Side-chain changes in a minibinder against a Planctomycetota DNA-binding domain protein

The target was the methylated-DNA-[protein]-cysteine S-methyltransferase DNA binding domain-containing protein from a Planctomycetota bacterium: MSTQRATLVAEILWELKRADRFATLTSIARRAGFSPGAQCRTILACMNTIQKEWPHLEWWRALHDDGVVEKKSVQAEAMERLGIELREDGAHLTVILDVARMMAWDTTMDGKAIKGKAAAVVEPLKTE

The starting binder had 84 residues: SYRVTMTYKEMGIEVIMIMNLKLEATYHITAVEDGKETTLDVKAKDFDPADLEKAGFNFDQQNRIDDMMDEAYELGKEAVKRQQ

Predicted starting complex, target first:
């Protein structure tokens, strides 16, 4: 199932492939026009869809913000084929990339208007 | 249990979250735009962000709702924590 968010992310991954660059999950979500979500939940849901719907799209160009790469994963194998350094860090690997290999997008995406804050009311309920 | 009601009037969005003392939450989400009402009721544990599009929320609604759901959950957790 393809959502509008997943479709936009797929286009951005195609952009990364053409430029031969990498980008963090947070930067990809913001370029697509949406928040990555708490713990990157929303962007990760998109990535899961992309891995299923477009398995040949180089989705491994999307990096966790902290650089974590799962051991023995397709992403780890892709990084190794490209000669990208992966440092073992306990239960996972951490990618070591030159800043020059990271995608540089126009900073105007950072300046998109932030809508006003939602109002919140918190109240206890009777036990049901 | 606690009810967190989040309202974003600019887009006609309301997110209601009900959380029990075990931190189990249910969301009741409504948006009214251009006379159309879109709704979703979902348990937090079952929620997939794609559910918003399936329910018919547009792109901008989905983005605001995601943020409101995250904030509601955190407010609920803090309320439960204070009670204990």
């Amino acid at each position: 199932m393809s959502t509008q968010r997943a479709t936009l992310v797929a286009e951005i991954l195609w952009e990364l492939k053409r430029a031969d660059r990498f980008a963090t999950l947070t930067s990809i979500a913001r370029r697509a026009g949406f928040s990555p979500g708490a713990q990157c939940r929303t962007i990760l849901a998109c990535m899961n869809t992309i891995q299923k719907e477009w398995p040949h799209l180089e989705w491994w160009r999307a990096l966790h913000d902290d650089g974590v790469v799962e051991k023995k994963s397709v992403q780890a194998e892709a990084m190794e084929r490209l000669g990208i350094e992966l440092r073992e860090d306990g239960a996972h690997l951490t990618v070591i990339l030159d800043v020059a290999r990271m995608m540089a997008w126009d900073t105007t995406m950072d300046g998109k208007a932030i809508k006003g804050k939602a109002a919140a009311v918190v109240e206890p309920l009777k036990t049901e | 249990s606690y009810r967190v009601t989040m309202t974003y009037k600019e887009m006609g969005i309301e997110v209601i979250m009900i959380m029990n003392l075990k931190l189990e939450a249910t969301y009741h989400i409504t948006a009214v735009e251009d006379g159309k009402e879109t709704t979703l009721d979902v348990k937090a544990k079952d929620f997939d962000p794609a559910d918003l599009e399936k329910a018919g929320f547009n792109f901008d609604q989905q983005n605001r709702i995601d943020d409101m759901m995250d904030e509601a959950y955190e407010l609920g957790k803090e309320a439960v924590k204070r009670q204990q």

The site had two parts. The binder's first strand paired with the target strand around A119 to E123, while two binder helices lay against a surface that included target R5, F34, R41 and T42. All structures and binding outcomes here are computational estimates, and none was measured. Each round was compared with the reference, meaning the best design up to that point.

The first round, Q62R, ranked lower than the starting design. Binder Q62, in the second helix, had hydrogen-bonded through its backbone to target R5. The variant could not be placed reliably, so its contacts are unknown, but a positive charge beside that arginine may have been unwelcome.

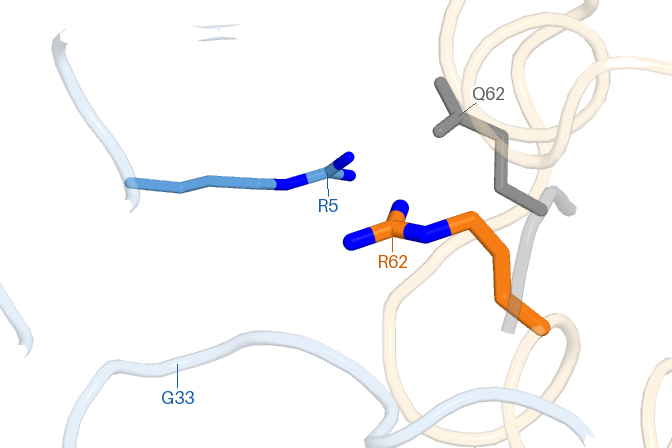
Q62R near target R5 and G33, with the old side chain in gray, the new one in orange and target residues in blue. Only one of the repeated predictions is pictured each time, with dashes for its possible hydrogen bonds; the text goes by what most predictions agree on, which may be fewer bonds.

N63Y, next door, was predicted to diminish binding. The asparagine had hydrogen-bonded to target R5 and the backbone of G33 while resting against F34. The tyrosine version had no dependable docking position, and its ring may have been too bulky for a spot so close to the target backbone.

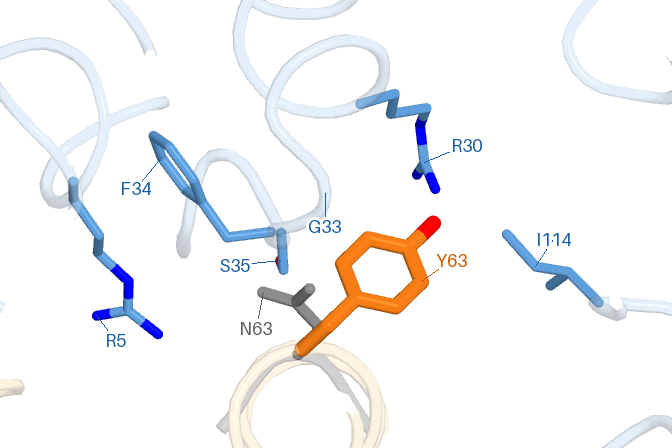
N63Y with target R5, G33, F34, S35 and I114.

D66G also ranked lower. Binder D66, on the same helix, had formed a salt bridge with target R5 and a hydrogen bond with T42. Glycine can supply neither side-chain interaction and tends to loosen helices, either of which could explain why the modelled complex became uncertain.

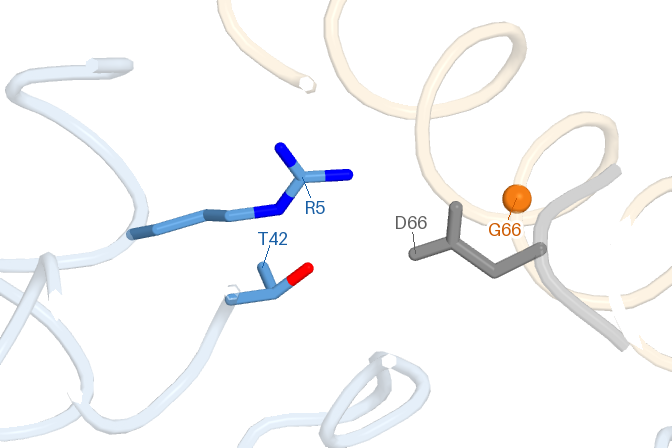
D66G beside target R5 and T42.

On the binder's first strand, R3F was expected to diminish binding. R3 had paired backbones with target E123, formed a salt bridge with it and touched L125. The variant's placement was unclear. Phenylalanine can still pair as a strand, so the missing charge seems the likelier cause.

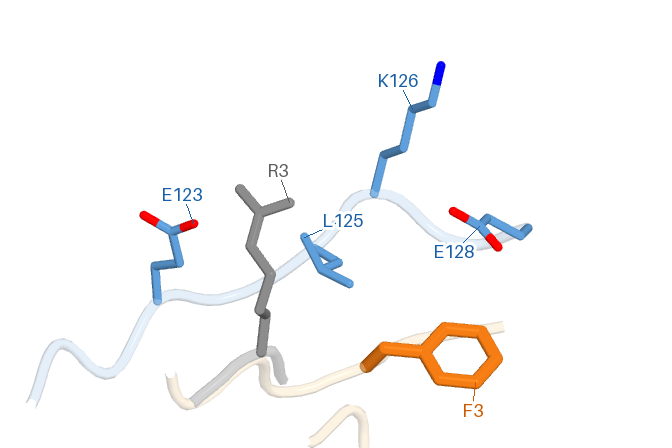
R3F laid onto the earlier design's pose, with target E123, L125, K126 and E128.

P49Y ranked higher and became the reference. The proline, in the binder's first helix, had touched target T42 and A45. Tyrosine reached further, lying against target T3, R5, A45 and C46 and hydrogen-bonding to T3 and T49. A large ring with a polar tip apparently suited this partly polar patch, enough to outweigh the loss of contacts from binder F47 to target R41 and binder D66 to target T42.

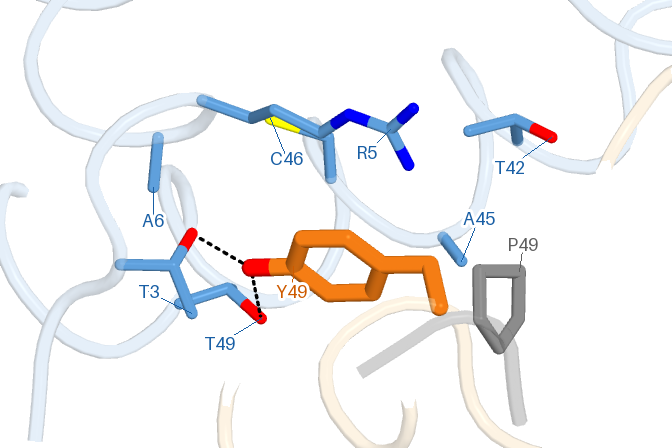
P49Y among target T3, R5, T42, A45, C46 and T49.

The pair R64Y/D67Q was predicted to boost binding greatly and was carried forward. In the second helix, R64 had hydrogen-bonded to the backbone of target G116, and D67 to target S35. Now Y64 lay against target K112 and I114, while Q67 touched S35, A113 and I114 and hydrogen-bonded to the backbone of K112 and I114. Binder Y49, Q62 and N63 gained hydrogen bonds too, though M6 and Y8 lost contact with target A118, and Y8 with G116. A glutamine amide can both donate and accept hydrogen bonds, which suits an exposed loop backbone, but neither change was tested alone.

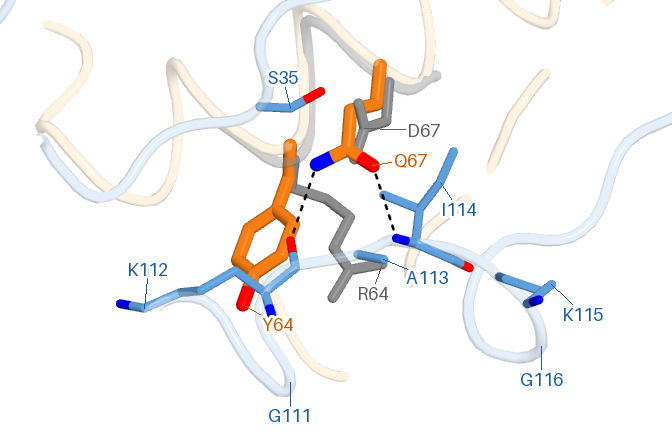
R64Y/D67Q with target S35 and the stretch from G111 to G116.

With Y49N/D70E, the design ranked far lower. Of the tyrosine's contacts, asparagine kept only target A45. Glutamate at binder position 70, in the second helix, still hydrogen-bonded to the backbone of target A38 but lacked the aspartate's salt bridge to R41, and binder D66 lost its bonds to R41 as well. Either the smaller side chain at 49 or the longer acid at 70 could have been responsible.

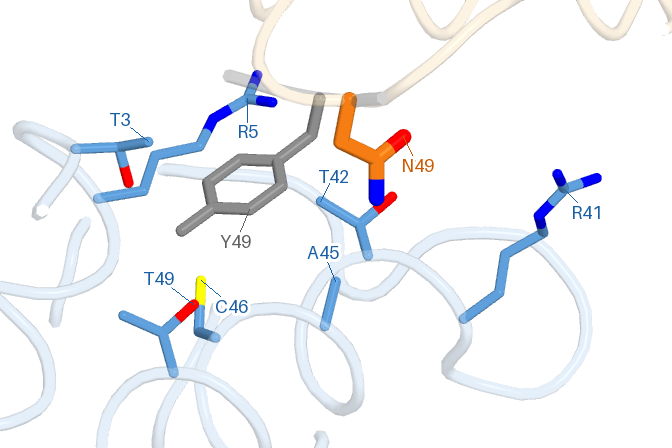
Y49N with target T3, R5, R41, A45, C46 and T49.

A large drop in predicted binding followed E53M. Binder E53, in the first helix, had touched target T3 and hydrogen-bonded to the backbone of Q4. Methionine kept the T3 contact but not the bond, and binder Q62 lost its hydrogen bond to target R5. The carboxylate probably helped anchor the target's N-terminal end.

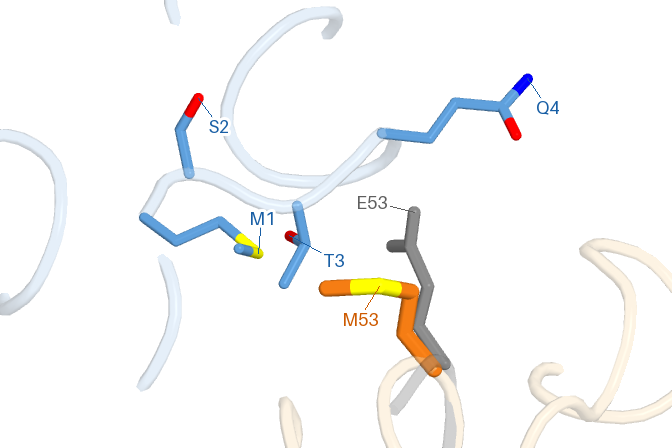
E53M beside target M1, S2, T3 and Q4.

D60S/L75H ranked far lower, too. Both positions lie in the binder's second helix, where D60 had formed a salt bridge with target K112 and L75 had rested on V122. The variant gave no trustworthy complex. Removing a charge pair and making a hydrophobic contact more polar are both plausible costs, and this round could not separate them.

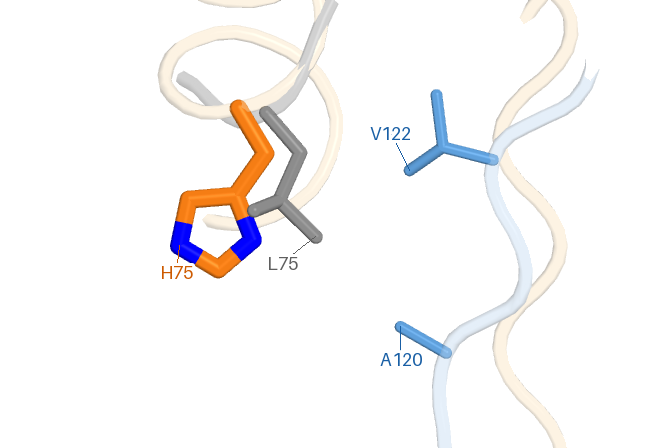
L75H laid onto the earlier design's pose, with target A120 and V122.

K54H was predicted to boost binding and joined the reference. Neither lysine nor histidine at this first-helix position touched the target consistently. The only gain was a contact between binder Q62 and target R5, so the contacts do not really explain the result.

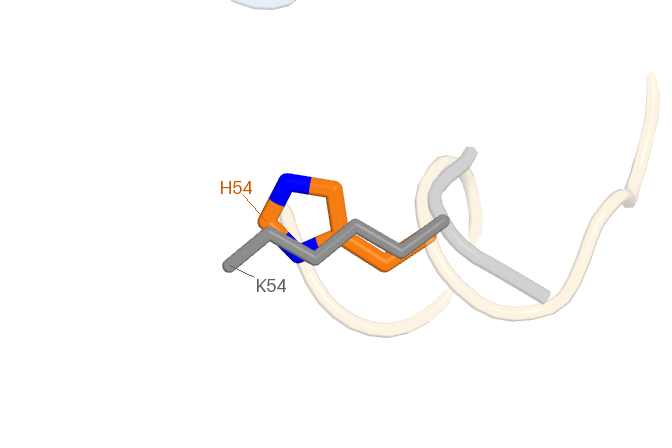
K54H, with no target residue close enough to be drawn.

N63D ranked far below the new reference. By then binder N63 lay against target F34 and hydrogen-bonded to the backbone of S35 and K112. Aspartate kept the F34 and S35 contacts but lost the K112 bond. Binder Y64 and Q67 also lost contacts with target G111 and A113, and Q62 with R5. New interactions from binder D60 to target K112 and binder S1 to target E128 did not compensate. Aspartate is about the size of asparagine but cannot donate a side-chain hydrogen bond, which may be what this position needed.

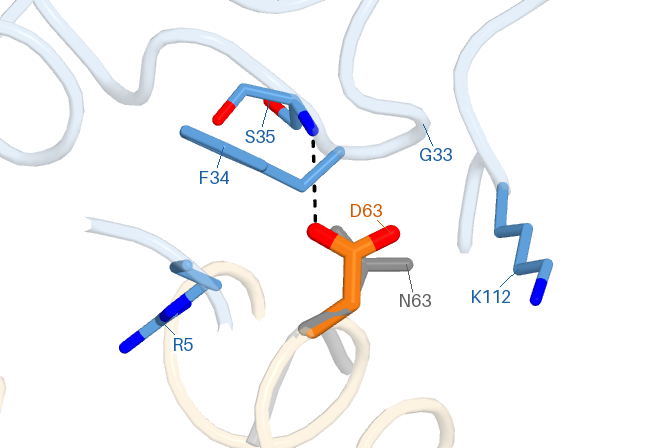
N63D with target R5, G33, F34, S35 and K112.

M6V/Q67Y was expected to diminish binding sharply. M6, on the binder's first strand, had touched target A120, and Q67 had gripped the loop backbone at target K112 and I114. With no reliable model of the variant, I can only infer that tyrosine could not replace the amide's bonds, or that valine was too short.

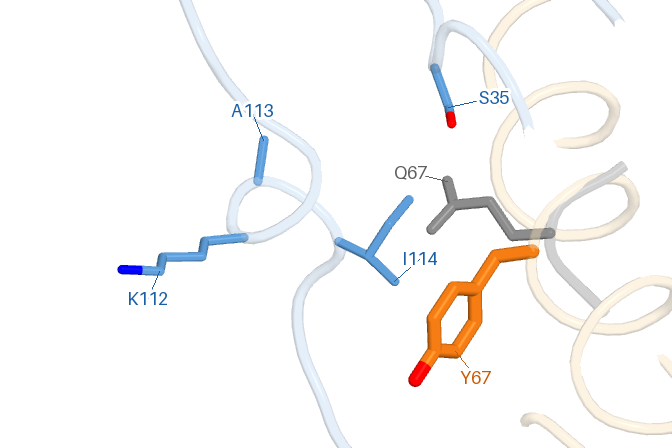
Q67Y with target S35, K112, A113 and I114.

V4I left the ranking about the same, and the reference kept valine. Both residues sat against target V122 from the binder's first strand. They are similar branched hydrophobes, and the extra carbon brought no evident benefit.

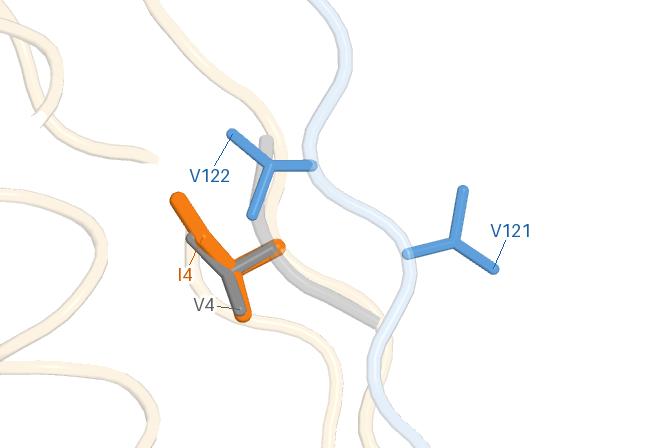
V4I beside target V121 and V122.

F47A ranked far lower. This binder loop residue had only grazed target R41, and alanine made no lasting contact, while binder Q62 lost its contact with target R5. That is little to account for such a drop. The ring may have supported the binder's own structure next to the first helix.

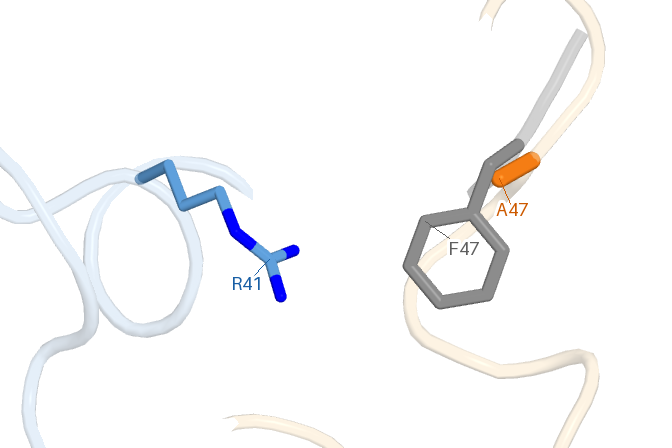
F47A near target R41.

For T7S/N63L, predicted binding was greatly diminished, and the variant had no well-defined position on the target. Binder T7 had paired backbones with target A119, which serine can also do, though it favors strands less. Leucine removed the amide through which binder N63 could bond to the target backbone. That fits the earlier results at position 63, but the serine may have contributed.

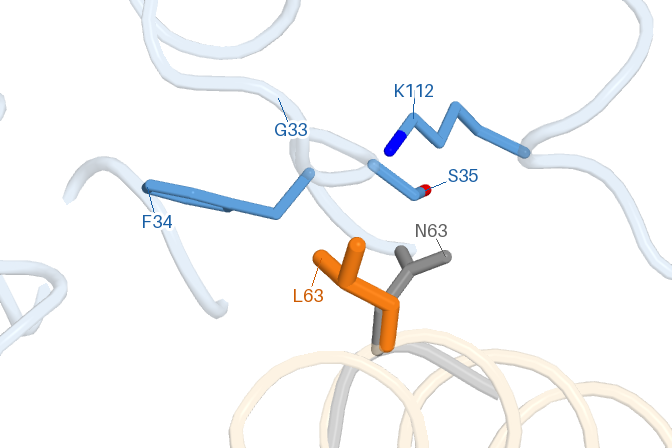
N63L laid onto the earlier design's pose, with target G33, F34, S35 and K112.

I18L/F47Y ranked higher and became the reference. On the binder's second strand, leucine touched target L125 more lightly than isoleucine had, and Y47 brushed target R41 much as phenylalanine did. Binder R3 lost some packing with target E123, and Q62 with target R5. The contacts do not explain the gain or show which change produced it, although position 47 did keep its aromatic ring.

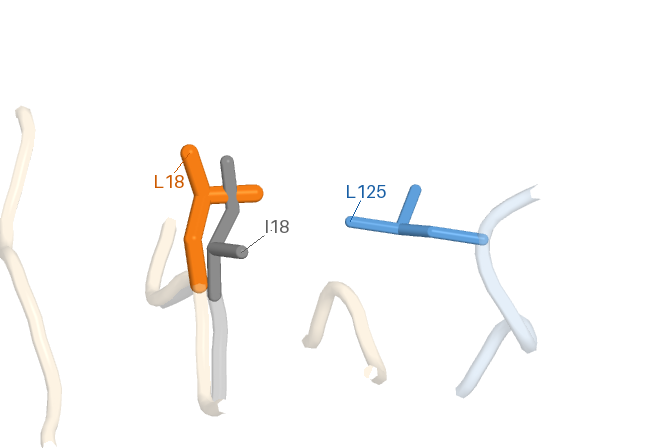
I18L beside target L125.

D70V was predicted to diminish binding substantially. The aspartate had hydrogen-bonded to the backbone of target A38 and formed a salt bridge with R41, whereas valine merely skimmed A38. Binder D66 lost its bonds to R41 and binder Y64 its bond to target G111, with only a contact between binder E53 and target Q4 gained. Since the variant carrying D70E also lost both salt bridges to R41, the short acid probably helped position that arginine.

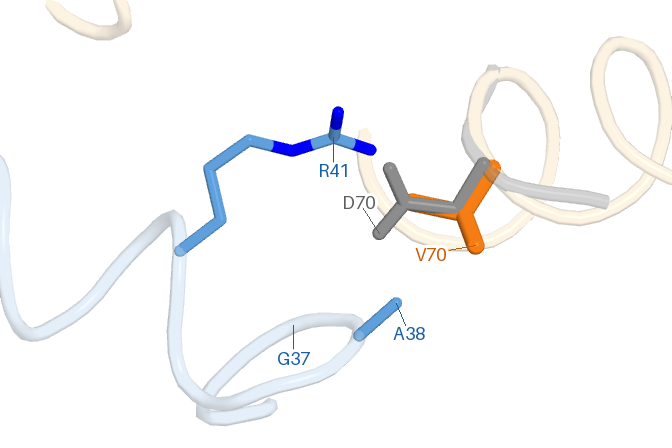
D70V with target G37, A38 and R41.

The best design carried I18L/F47Y/P49Y/K54H/R64Y/D67Q, ranked far higher than the start and had a confidently predicted interface.

Its sequence was: SYRVTMTYKEMGIEVIMLMNLKLEATYHITAVEDGKETTLDVKAKDYDYADLEHAGFNFDQQNYIDQMMDEAYELGKEAVKRQQ

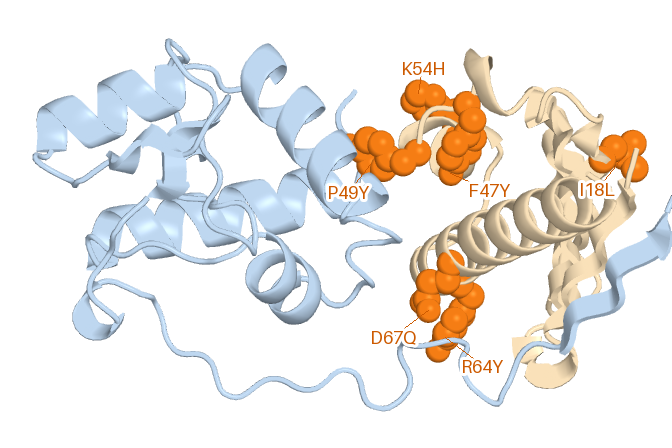
The whole final complex, with the target in pale blue, the binder in pale orange and side chains that differ from the start as orange spheres.

For this target, the predictions favor a binder strand paired along target A119 to L125, with arginine at binder position 3 opposite target E123 and hydrophobes at 4 and 75 against target V122. On the helices, they favor tyrosine at binder 49 reaching target T3 and T49, glutamate at 53 for the target Q4 backbone, and aspartates at 66 and 70 facing target R5 and R41. The target loop from G111 to I114 was best met by asparagine at binder 63 together with the Y64/Q67 pair. Binder F59 covered a patch including target L8 and F34 but was never varied.

The predictions argue against arginine at binder 62, replacing the amide at 63, removing the acids at 53, 66 or 70, and stripping the ring from 47. Histidine at 54 and the L18/Y47 pair were favored as well, for reasons the contacts left open.